Residue replacements in a nanobody directed at a PadR family regulator

The starting design is a nanobody of 124 residues, modelled in complex with a bacterial DNA-binding transcriptional regulator of the PadR family. All structures here are computed, so every effect on binding is a prediction and none is a measurement.

Target sequence: MNYMRTLKYAILGLLNREPLTGYDIAREFKKDLGEFWTATHSQIYPELKKLLAEGLIVFEVQISGEVLEKKLYSITGQGQKEFLTWLKKDEPMEPTPKDIFRLRMYFSNYMDSATRLQLLEHQLQQHKDRLSHLQTNMLRYDSVPPLESDTFGDYLVLDGAIIREKATIQWLENFIAYCRK

Starting nanobody sequence: QVKLEESGGGLVQAGGSLRLSCAASERTFSYYSMAWFRQAPGAEREFVAVIMARRGSTYYADSVKGRFTISRDNAKVTVYLQMNNLKREDTAVYFCAVGRGGGWFFFPENYDYWGQGTQVTVSS

Predicted complex (target, then binder):
């Protein structure tokens, strides 16, 4: 498995939906896609350049307003073939990502009780705030989108994020309860 | 059964305007792209306009840019095509289509559901 250039397939997937400017692509990474896939302008634009050179995307110049020019990117047939081939791969699950807070808690028996509880309560509040934010975002859906719609992916990742935050909150609450016995 | 019902077609003089409507019977169609295609006698069905579900982006065939405007009302699950400055070449049966559309939204093959069509005739 090659972790390099997985941003390639995120961009190809977005462009498989519709043509997008570089600004629009960056904005997609700040929505539900950003819950599990981070990318910055400094990462996105070099990847677009590579994809152009490989013939996987093309662009046309679009004038926005009177003076602003934007490149509107579109996926090519070759780009779609590569995206669909990648999309269908059945690969082993990836290793658990590193989590510094979990590592601290693994060794937390070396902390004084007050410090440990303060760290736990601060994390718990952050996760509660995040859950509230995610639940607010869920309000934009009045029903589960159809499986074949592009919007289903947005719903799916938001639903998963909510489930994970609830589980993390439960874990932190259990841990706090142990500390108070 | 999914149904798309077009309306608003008719006879209009060149330079005139018409507004087409297409109402969907399924609420879930608010999650899909909705498009208009047209077919002149003896011709292939050609793309006119699409409004995308996720972003609400609109795309138009070159022949209609600046004259036609697609819009939608998600509460009514209805798509509209405002046709201004109509030309004789716009004479066709106009079809409403619903589907994913994808990045190749101008191909009819990317649309799963179709209306019966409404006739637009532009007289000189």
């Amino acid at each position: 498995m090659n972790y390099m250039r997985t941003l390639k397939y995120a961009i190809l997937g977005l462009l498989n939906r519709e043509p997008l400017t570089g600004y629009d692509i960056a904005r997609e990474f700040k929505k539900d896609l950003g819950e599990f896939w981070t990318a910055t302008h400094s990462q996105i634009y070099p990847e677009l350049k590579k994809l152009l050179a490989e013939g996987l995307i093309v662009f046309e110049v679009q004038i926005s307003g009177e003076v602003l020019e934007k490149k509107l990117y579109s996926i090519t047939g070759q780009g779609q073939k590569e995206f669909l081939t990648w999309l269908k791969k059945d690969e082993p699950m990836e290793p658990t990502p590193k989590d510094i807070f979990r590592l601290r808690m693994y060794f937390s028996n070396y902390m004084d009780s007050a410090t440990r509880l303060q760290l736990l309560e601060h994390q718990l509040q952050q996760h509660k705030d995040r859950l509230s934010h995610l639940q607010t975002n869920m309000l934009r859906y009045d029903s589960v989108p159809p499986l074949e719609s592009d919007t289903f992916g947005d719903y799916l990742v938001l639903d998963g994020a909510i489930i994970r935050e609830k589980a993390t909150i439960q874990w932190l609450e259990n841990f706090i309860a142990y500390c108070r016995k | 059964q999914v149904k798309l019902e077009e309306s608003g077609g008719g006879l209009v003089q060149a330079g005139g305007s018409l507004r087409l409507s297409c109402a969907a019977s399924e609420r879930t169609f608010s999650y899909y792209s909705m498009a208009w295609f047209r077919q002149a006698p003896g011709a292939e069905r050609e793309f006119v306009a699409v409004i995308m579900a996720r972003r609400g982006s609109t795309y138009y065939a070159d022949s209609v840019k600046g004259r036609f405007t697609i819009s939608r009302d998600n509460a009514k699950v209805t798509v509209y095509l405002q046709m201004n400055n109509l030309k004789r070449e716009d004479t066709a049966v106009y079809f409403c289509a619903v589907g994913r559309g994808g990045g190749w939204f101008f191909f009819p093959e990317n649309y799963d559901y179709w209306g019966q069509g409404t006739q637009v005739t532009v007289s000189s």

Residues are numbered sequentially along each chain, without an antibody numbering scheme. All three of the nanobody's binding loops meet the target. In CDR1, Thr28, Tyr31 and Tyr32 lie along a proline-rich target loop around Pro145 and Pro146, while binder Arg27 pairs with target Asp142. In CDR2, Met52, Ser57 and Tyr59 gather around target Glu18 and Pro19, and Arg54 and Arg55 form salt bridges to target Glu18, Asp24, Glu28 and Asp154. In CDR3, the Gly103 backbone hydrogen-bonds to that of target Asn16 and Arg17, Trp104 rests against target Thr76 and Gly77, and Phe105 touches target Pro19. Each design below is compared with the baseline, meaning the best design up to that point, and all replacements are in the binder.

1. With p.Arg54Ile + p.Arg55Tyr, predicted affinity falls sharply. In the starting design, Arg54 bridges to target Glu28 and Asp154, and Arg55 to target Glu18 and Asp24. The variant cannot be placed reliably, so its contacts are unknown. Removing both positive charges from a largely acidic patch is a plausible cause, but the loss cannot be apportioned between the replacements. Neither is kept.

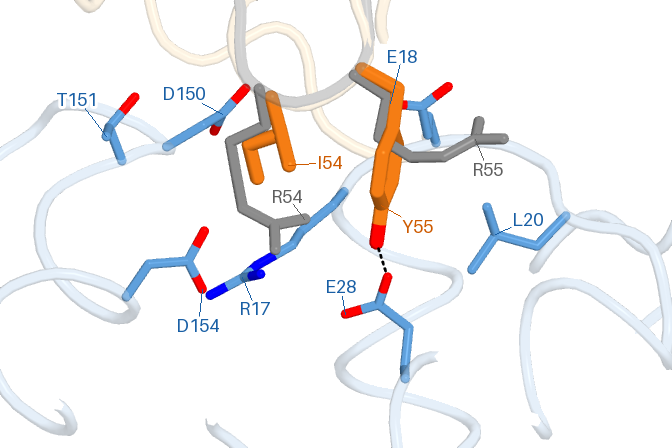
The p.Arg54Ile + p.Arg55Tyr site near target Glu18, Glu28 and Asp154, with old side chains in gray, new ones in orange and target residues in blue. These views use one predicted model apiece and draw its polar contacts as dashes; the description keeps to bonds found in a majority of the models.

2. The replacement p.Tyr31Val is predicted to destabilize the complex severely. Tyr31 lies against target Pro145, Pro146 and Thr151 and hydrogen-bonds to Asp142 and the Ser143 backbone. With valine, no dependable binding geometry emerges. A short, branched side chain probably cannot cover the prolines as a flat ring does, although the hydrogen bonding is removed at the same time. Tyr31 stays.

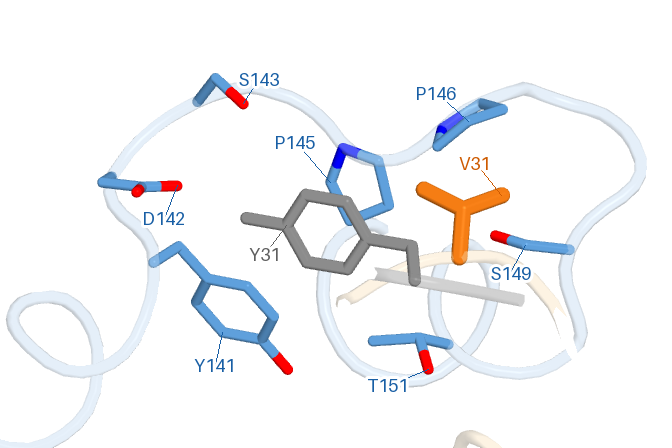
The p.Tyr31Val variant superimposed on the baseline pose, with target Asp142, Ser143, Pro145, Pro146 and Thr151.

3. The design carrying p.Tyr32Phe comes out ahead in the prediction. Phenylalanine preserves the tyrosine's contacts with target Pro146, Glu148 and Ser149 but gives up its hydrogen bond to Glu148. The backbone bond from binder Gly103 to target Arg17 also disappears. These losses do not explain the gain, though a partly buried hydroxyl may cost more in shed water than its bond repays. This design becomes the baseline.

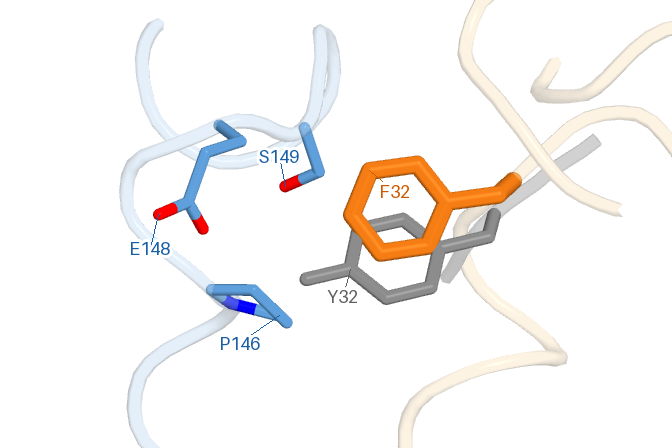
The p.Tyr32Phe replacement beside target Pro146, Glu148 and Ser149.

4. Predicted affinity is essentially unchanged by p.Tyr31Phe. In the current baseline, Tyr31 no longer shows its initial hydrogen bonds, and phenylalanine reproduces its contacts with target Pro145, Pro146 and Thr151. Taken with the valine result, this suggests that the ring matters and the hydroxyl adds little. The baseline keeps tyrosine.

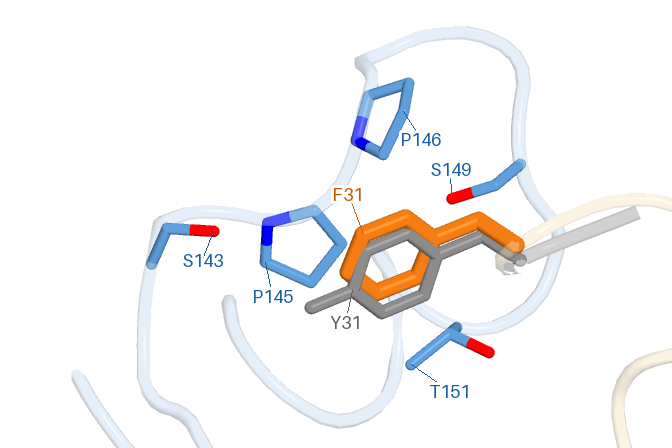
The p.Tyr31Phe replacement with target Pro145, Pro146 and Thr151.

5. Under p.Arg54Asn, predicted affinity falls. Arginine forms salt bridges to target Glu28 and Asp154 and touches Asp150, despite lying near the similarly charged target Arg17. Asparagine instead hydrogen-bonds to Asp150 and Thr151. The shorter side chain thus finds polar partners, but these apparently do not compensate for losing Glu28 and Asp154. Arg54 is retained.

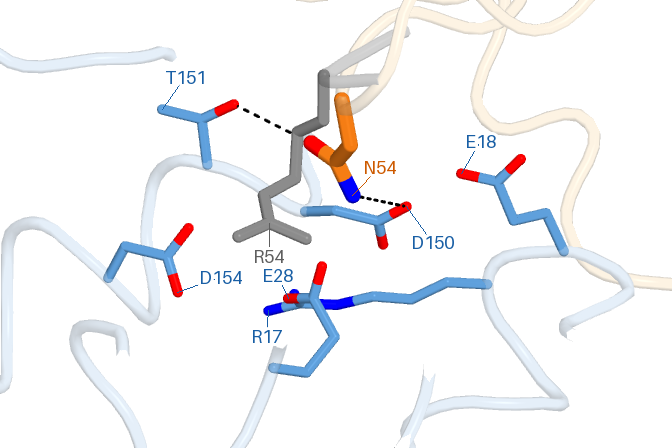
The p.Arg54Asn replacement among target Arg17, Glu28, Asp150, Thr151 and Asp154.

6. The p.Met52Gly design comes out far behind in the prediction. Methionine rests against target Glu18, whereas glycine makes no lasting contact, and the nanobody shifts. Binder Trp104 gains contacts with target Asn16, Pro19 and Gln80, but Thr28 leaves target Pro146 and Tyr31 leaves Pro145 and Thr151. Methionine may therefore support the overall seating of the nanobody, through its bulk or by keeping CDR2 less flexible. The replacement is discarded.

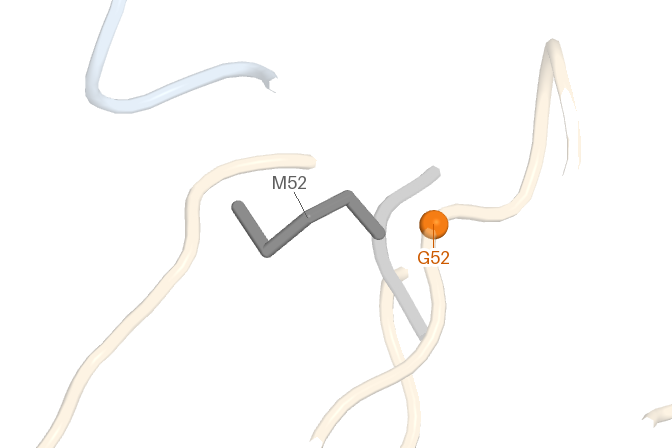
The p.Met52Gly site, with the baseline nanobody superimposed on the variant's pose and no target residue close enough to be drawn.

7. Introducing p.Phe105Gly is predicted to destabilize the complex. The phenylalanine ring contacts target Pro19, and glycine offers no steady substitute. Neighbouring Trp104 trades target Thr76 for Arg17, Glu18 and Pro19, while binder Gly103 loses its backbone bond to target Asn16 and Arg54 parts from target Asp150. The ring seems both to cover the proline and to hold CDR3 in position. Phe105 remains.

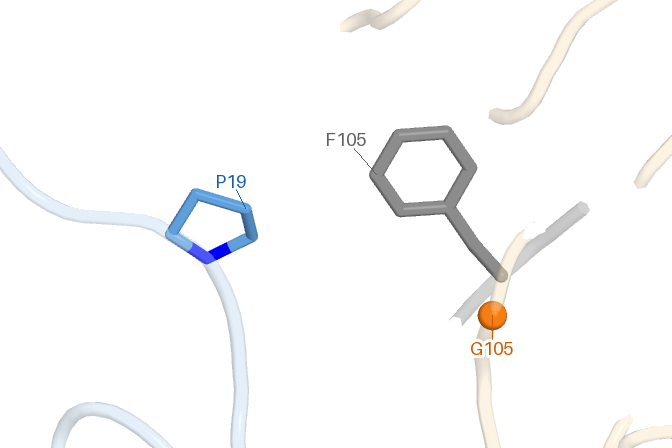
The p.Phe105Gly replacement next to target Pro19.

8. Predicted affinity falls steeply with p.Phe32Val. The baseline ring sits against target Pro146, Glu148 and Ser149, and without it the model finds no trustworthy arrangement of the complex. Since tyrosine and phenylalanine both fit here, a nonpolar side chain alone appears insufficient, and the reach and flat face of a ring are probably needed. Phe32 is kept.

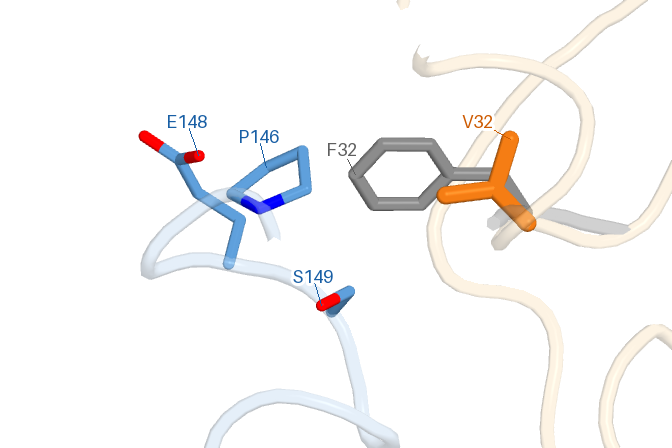
The p.Phe32Val variant superimposed on the baseline pose, with target Pro146, Glu148 and Ser149.

9. The replacement p.Trp104Arg is predicted to stabilize the complex. Tryptophan contacts target Thr76, Gly77 and Gln80; arginine keeps Thr76 and Gly77 and exchanges Gln80 for Ile75. No salt bridge appears, so the contacts give no clear reason for the gain. A flexible chain with a water-compatible tip may suit this spot better than a bulky indole. Arg104 joins Phe32 in the baseline.

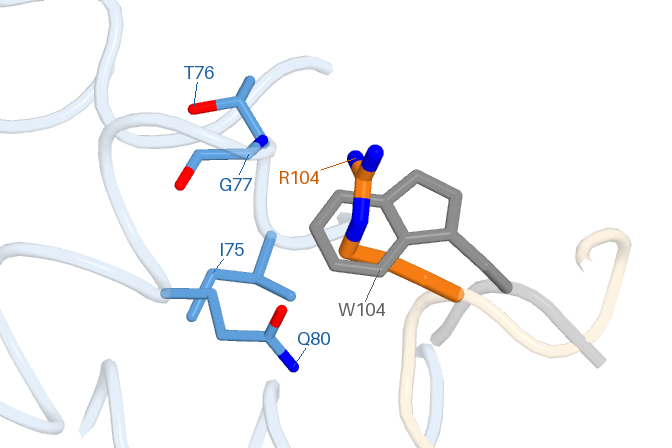
The p.Trp104Arg replacement beside target Ile75, Thr76, Gly77 and Gln80.

10. The p.Arg54Gln design comes out about level with the baseline in the prediction. The salt bridges to target Glu28 and Asp154 go, as does the close approach to positively charged Arg17. Glutamine touches target Asp150 and hydrogen-bonds to Thr151 and Asp154. It is one methylene longer than asparagine, which did not engage Asp154 in design 5, so reaching that aspartate may matter more than carrying a charge. With no gain, Arg54 stays.

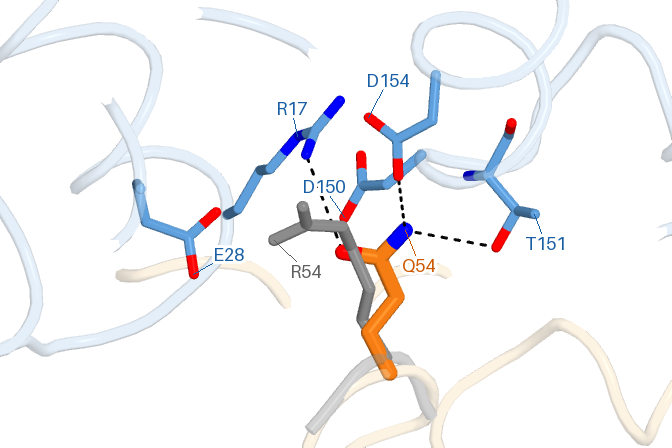
The p.Arg54Gln replacement among target Arg17, Glu28, Asp150, Thr151 and Asp154.

11. Together, p.Gly102Glu + p.Gly103Arg make predicted affinity fall markedly. Gly102 only grazes the target from Asn16 to Pro19, and glutamate only brushes Asn16 and Arg17. Arg103 preserves the backbone bond to target Asn16 and reaches Ile75, while binder Arg104 loses Ile75 and Thr76. Binder Arg27 regains its starting salt bridge to target Asp142. Added side chains may crowd or strain this glycine-rich turn, but neither replacement can be blamed individually. Both glycines are retained.

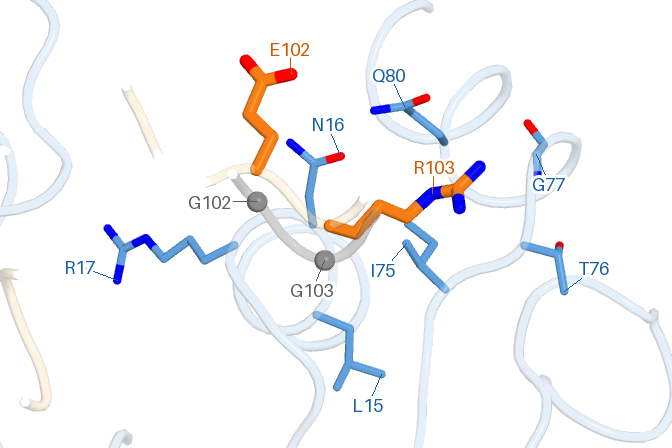
The p.Gly102Glu + p.Gly103Arg site with target Asn16, Arg17, Ile75 and Thr76.

12. Predicted affinity rises with p.Tyr59Phe + p.Phe107Leu. Tyr59 touches target Pro19 and hydrogen-bonds to its backbone; phenylalanine forgoes that bond, stays against Pro19 and also meets Leu72. Position 107 has no persistent target contact with either side chain, and binder Arg104 draws away from target Ile75 and Thr76. Wider nonpolar contact at position 59 is a reasonable explanation, but an indirect effect of Leu107 on CDR3 cannot be excluded. Both replacements enter the baseline.

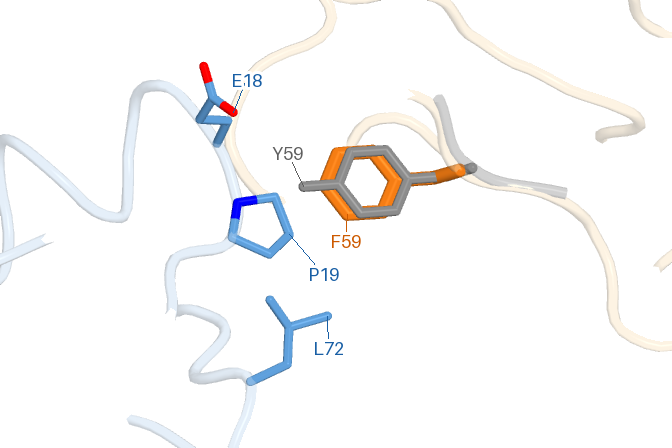
The p.Tyr59Phe replacement with target Glu18, Pro19 and Leu72.

13. On its own, p.Gly103Lys is predicted to destabilize the complex greatly. Lysine reaches target Ile75 and Gln80, but the backbone bond that glycine makes to Asn16 is lost. Binder Phe59 leaves target Leu72, Arg104 leaves Gly77, and Arg55 no longer lies snugly against Glu18, although Arg27 again pairs with target Asp142. As in design 11, a long side chain here appears to displace its neighbours. Gly103 stays.

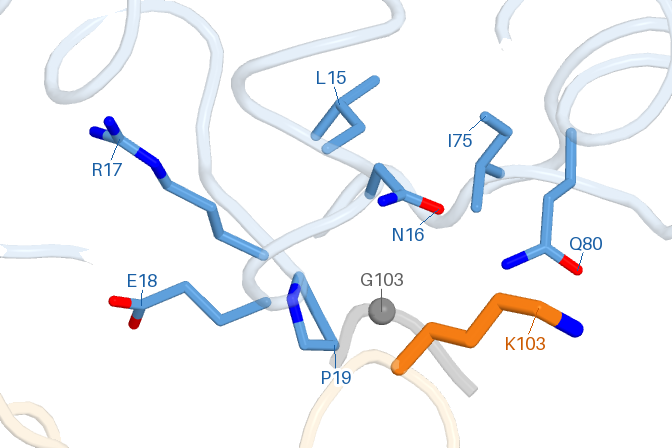
The p.Gly103Lys replacement near target Asn16, Ile75 and Gln80.

14. Applied to the present baseline, p.Tyr31Phe leaves predicted affinity much as it was. Either ring contacts target Pro145, Pro146 and Thr151. The agreement with design 4 suggests that the hydroxyl remains dispensable after the changes in CDR2 and CDR3. The replacement is not adopted.

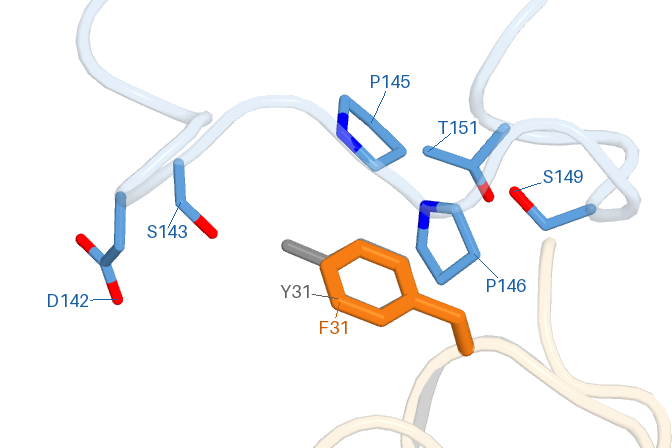
The p.Tyr31Phe replacement alongside target Ser143, Pro145, Pro146 and Thr151.

15. The p.Thr28Glu replacement is predicted to have little effect on the stability of the complex. Glutamate touches target Pro146 as threonine does, and binder Arg104 recovers its contact with target Thr76. The new charge finds no partner, consistent with a tolerant position at the rim of the interface. Thr28 is kept.

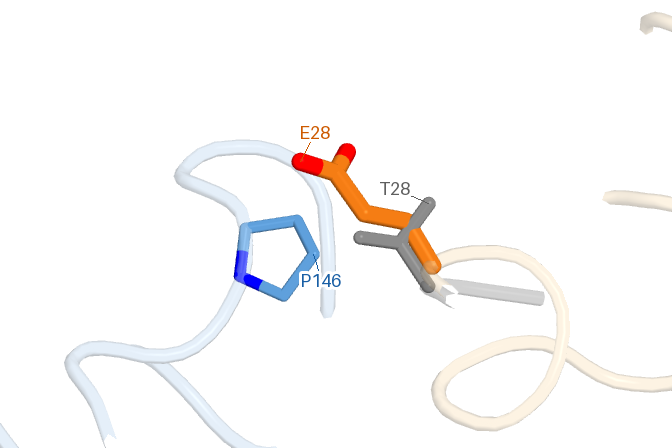
The p.Thr28Glu replacement beside target Pro146.

The best design overall is design 12, which carries p.Tyr32Phe + p.Tyr59Phe + p.Trp104Arg + p.Phe107Leu. It comes out far ahead of the starting nanobody in the prediction, and its interface is modelled with confidence.

Final nanobody sequence: QVKLEESGGGLVQAGGSLRLSCAASERTFSYFSMAWFRQAPGAEREFVAVIMARRGSTFYADSVKGRFTISRDNAKVTVYLQMNNLKREDTAVYFCAVGRGGGRFFLPENYDYWGQGTQVTVSS

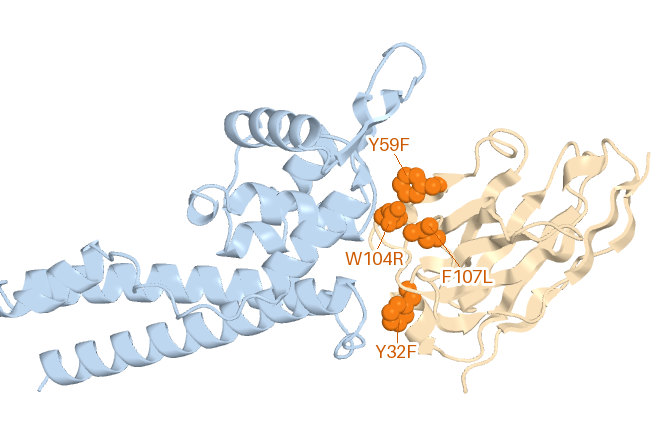
The final complex, with the target in pale blue, the nanobody in pale orange and the side chains that differ from the start as orange spheres.

For this target, the predictions favor aromatic rings against its prolines. Binder positions 31 and 32 cover the loop at target Pro145 and Pro146, with tyrosine or phenylalanine serving at 31 and phenylalanine preferred at 32. Binder Phe105 and Phe59 meet target Pro19, though the benefit of Phe59 is seen only together with Leu107. At the acidic patch, the predictions favor a long polar side chain at binder position 54, arginine or glutamine, able to reach target Asp154. Beside it, Arg55 pairs with target Glu18, Asp24 and Glu28, but is never tested alone. Binder Met52 and Ser57 also engage target Glu18, and Gly103 lets the CDR3 backbone lie against target Asn16. Arginine is favored over tryptophan at binder position 104, while position 28 accepts threonine or glutamate. The changes to avoid, on these predictions, are valine at 31 or 32, glycine at 52 or 105, asparagine at 54, replacing both CDR2 arginines with hydrophobic residues, and long charged side chains at 103.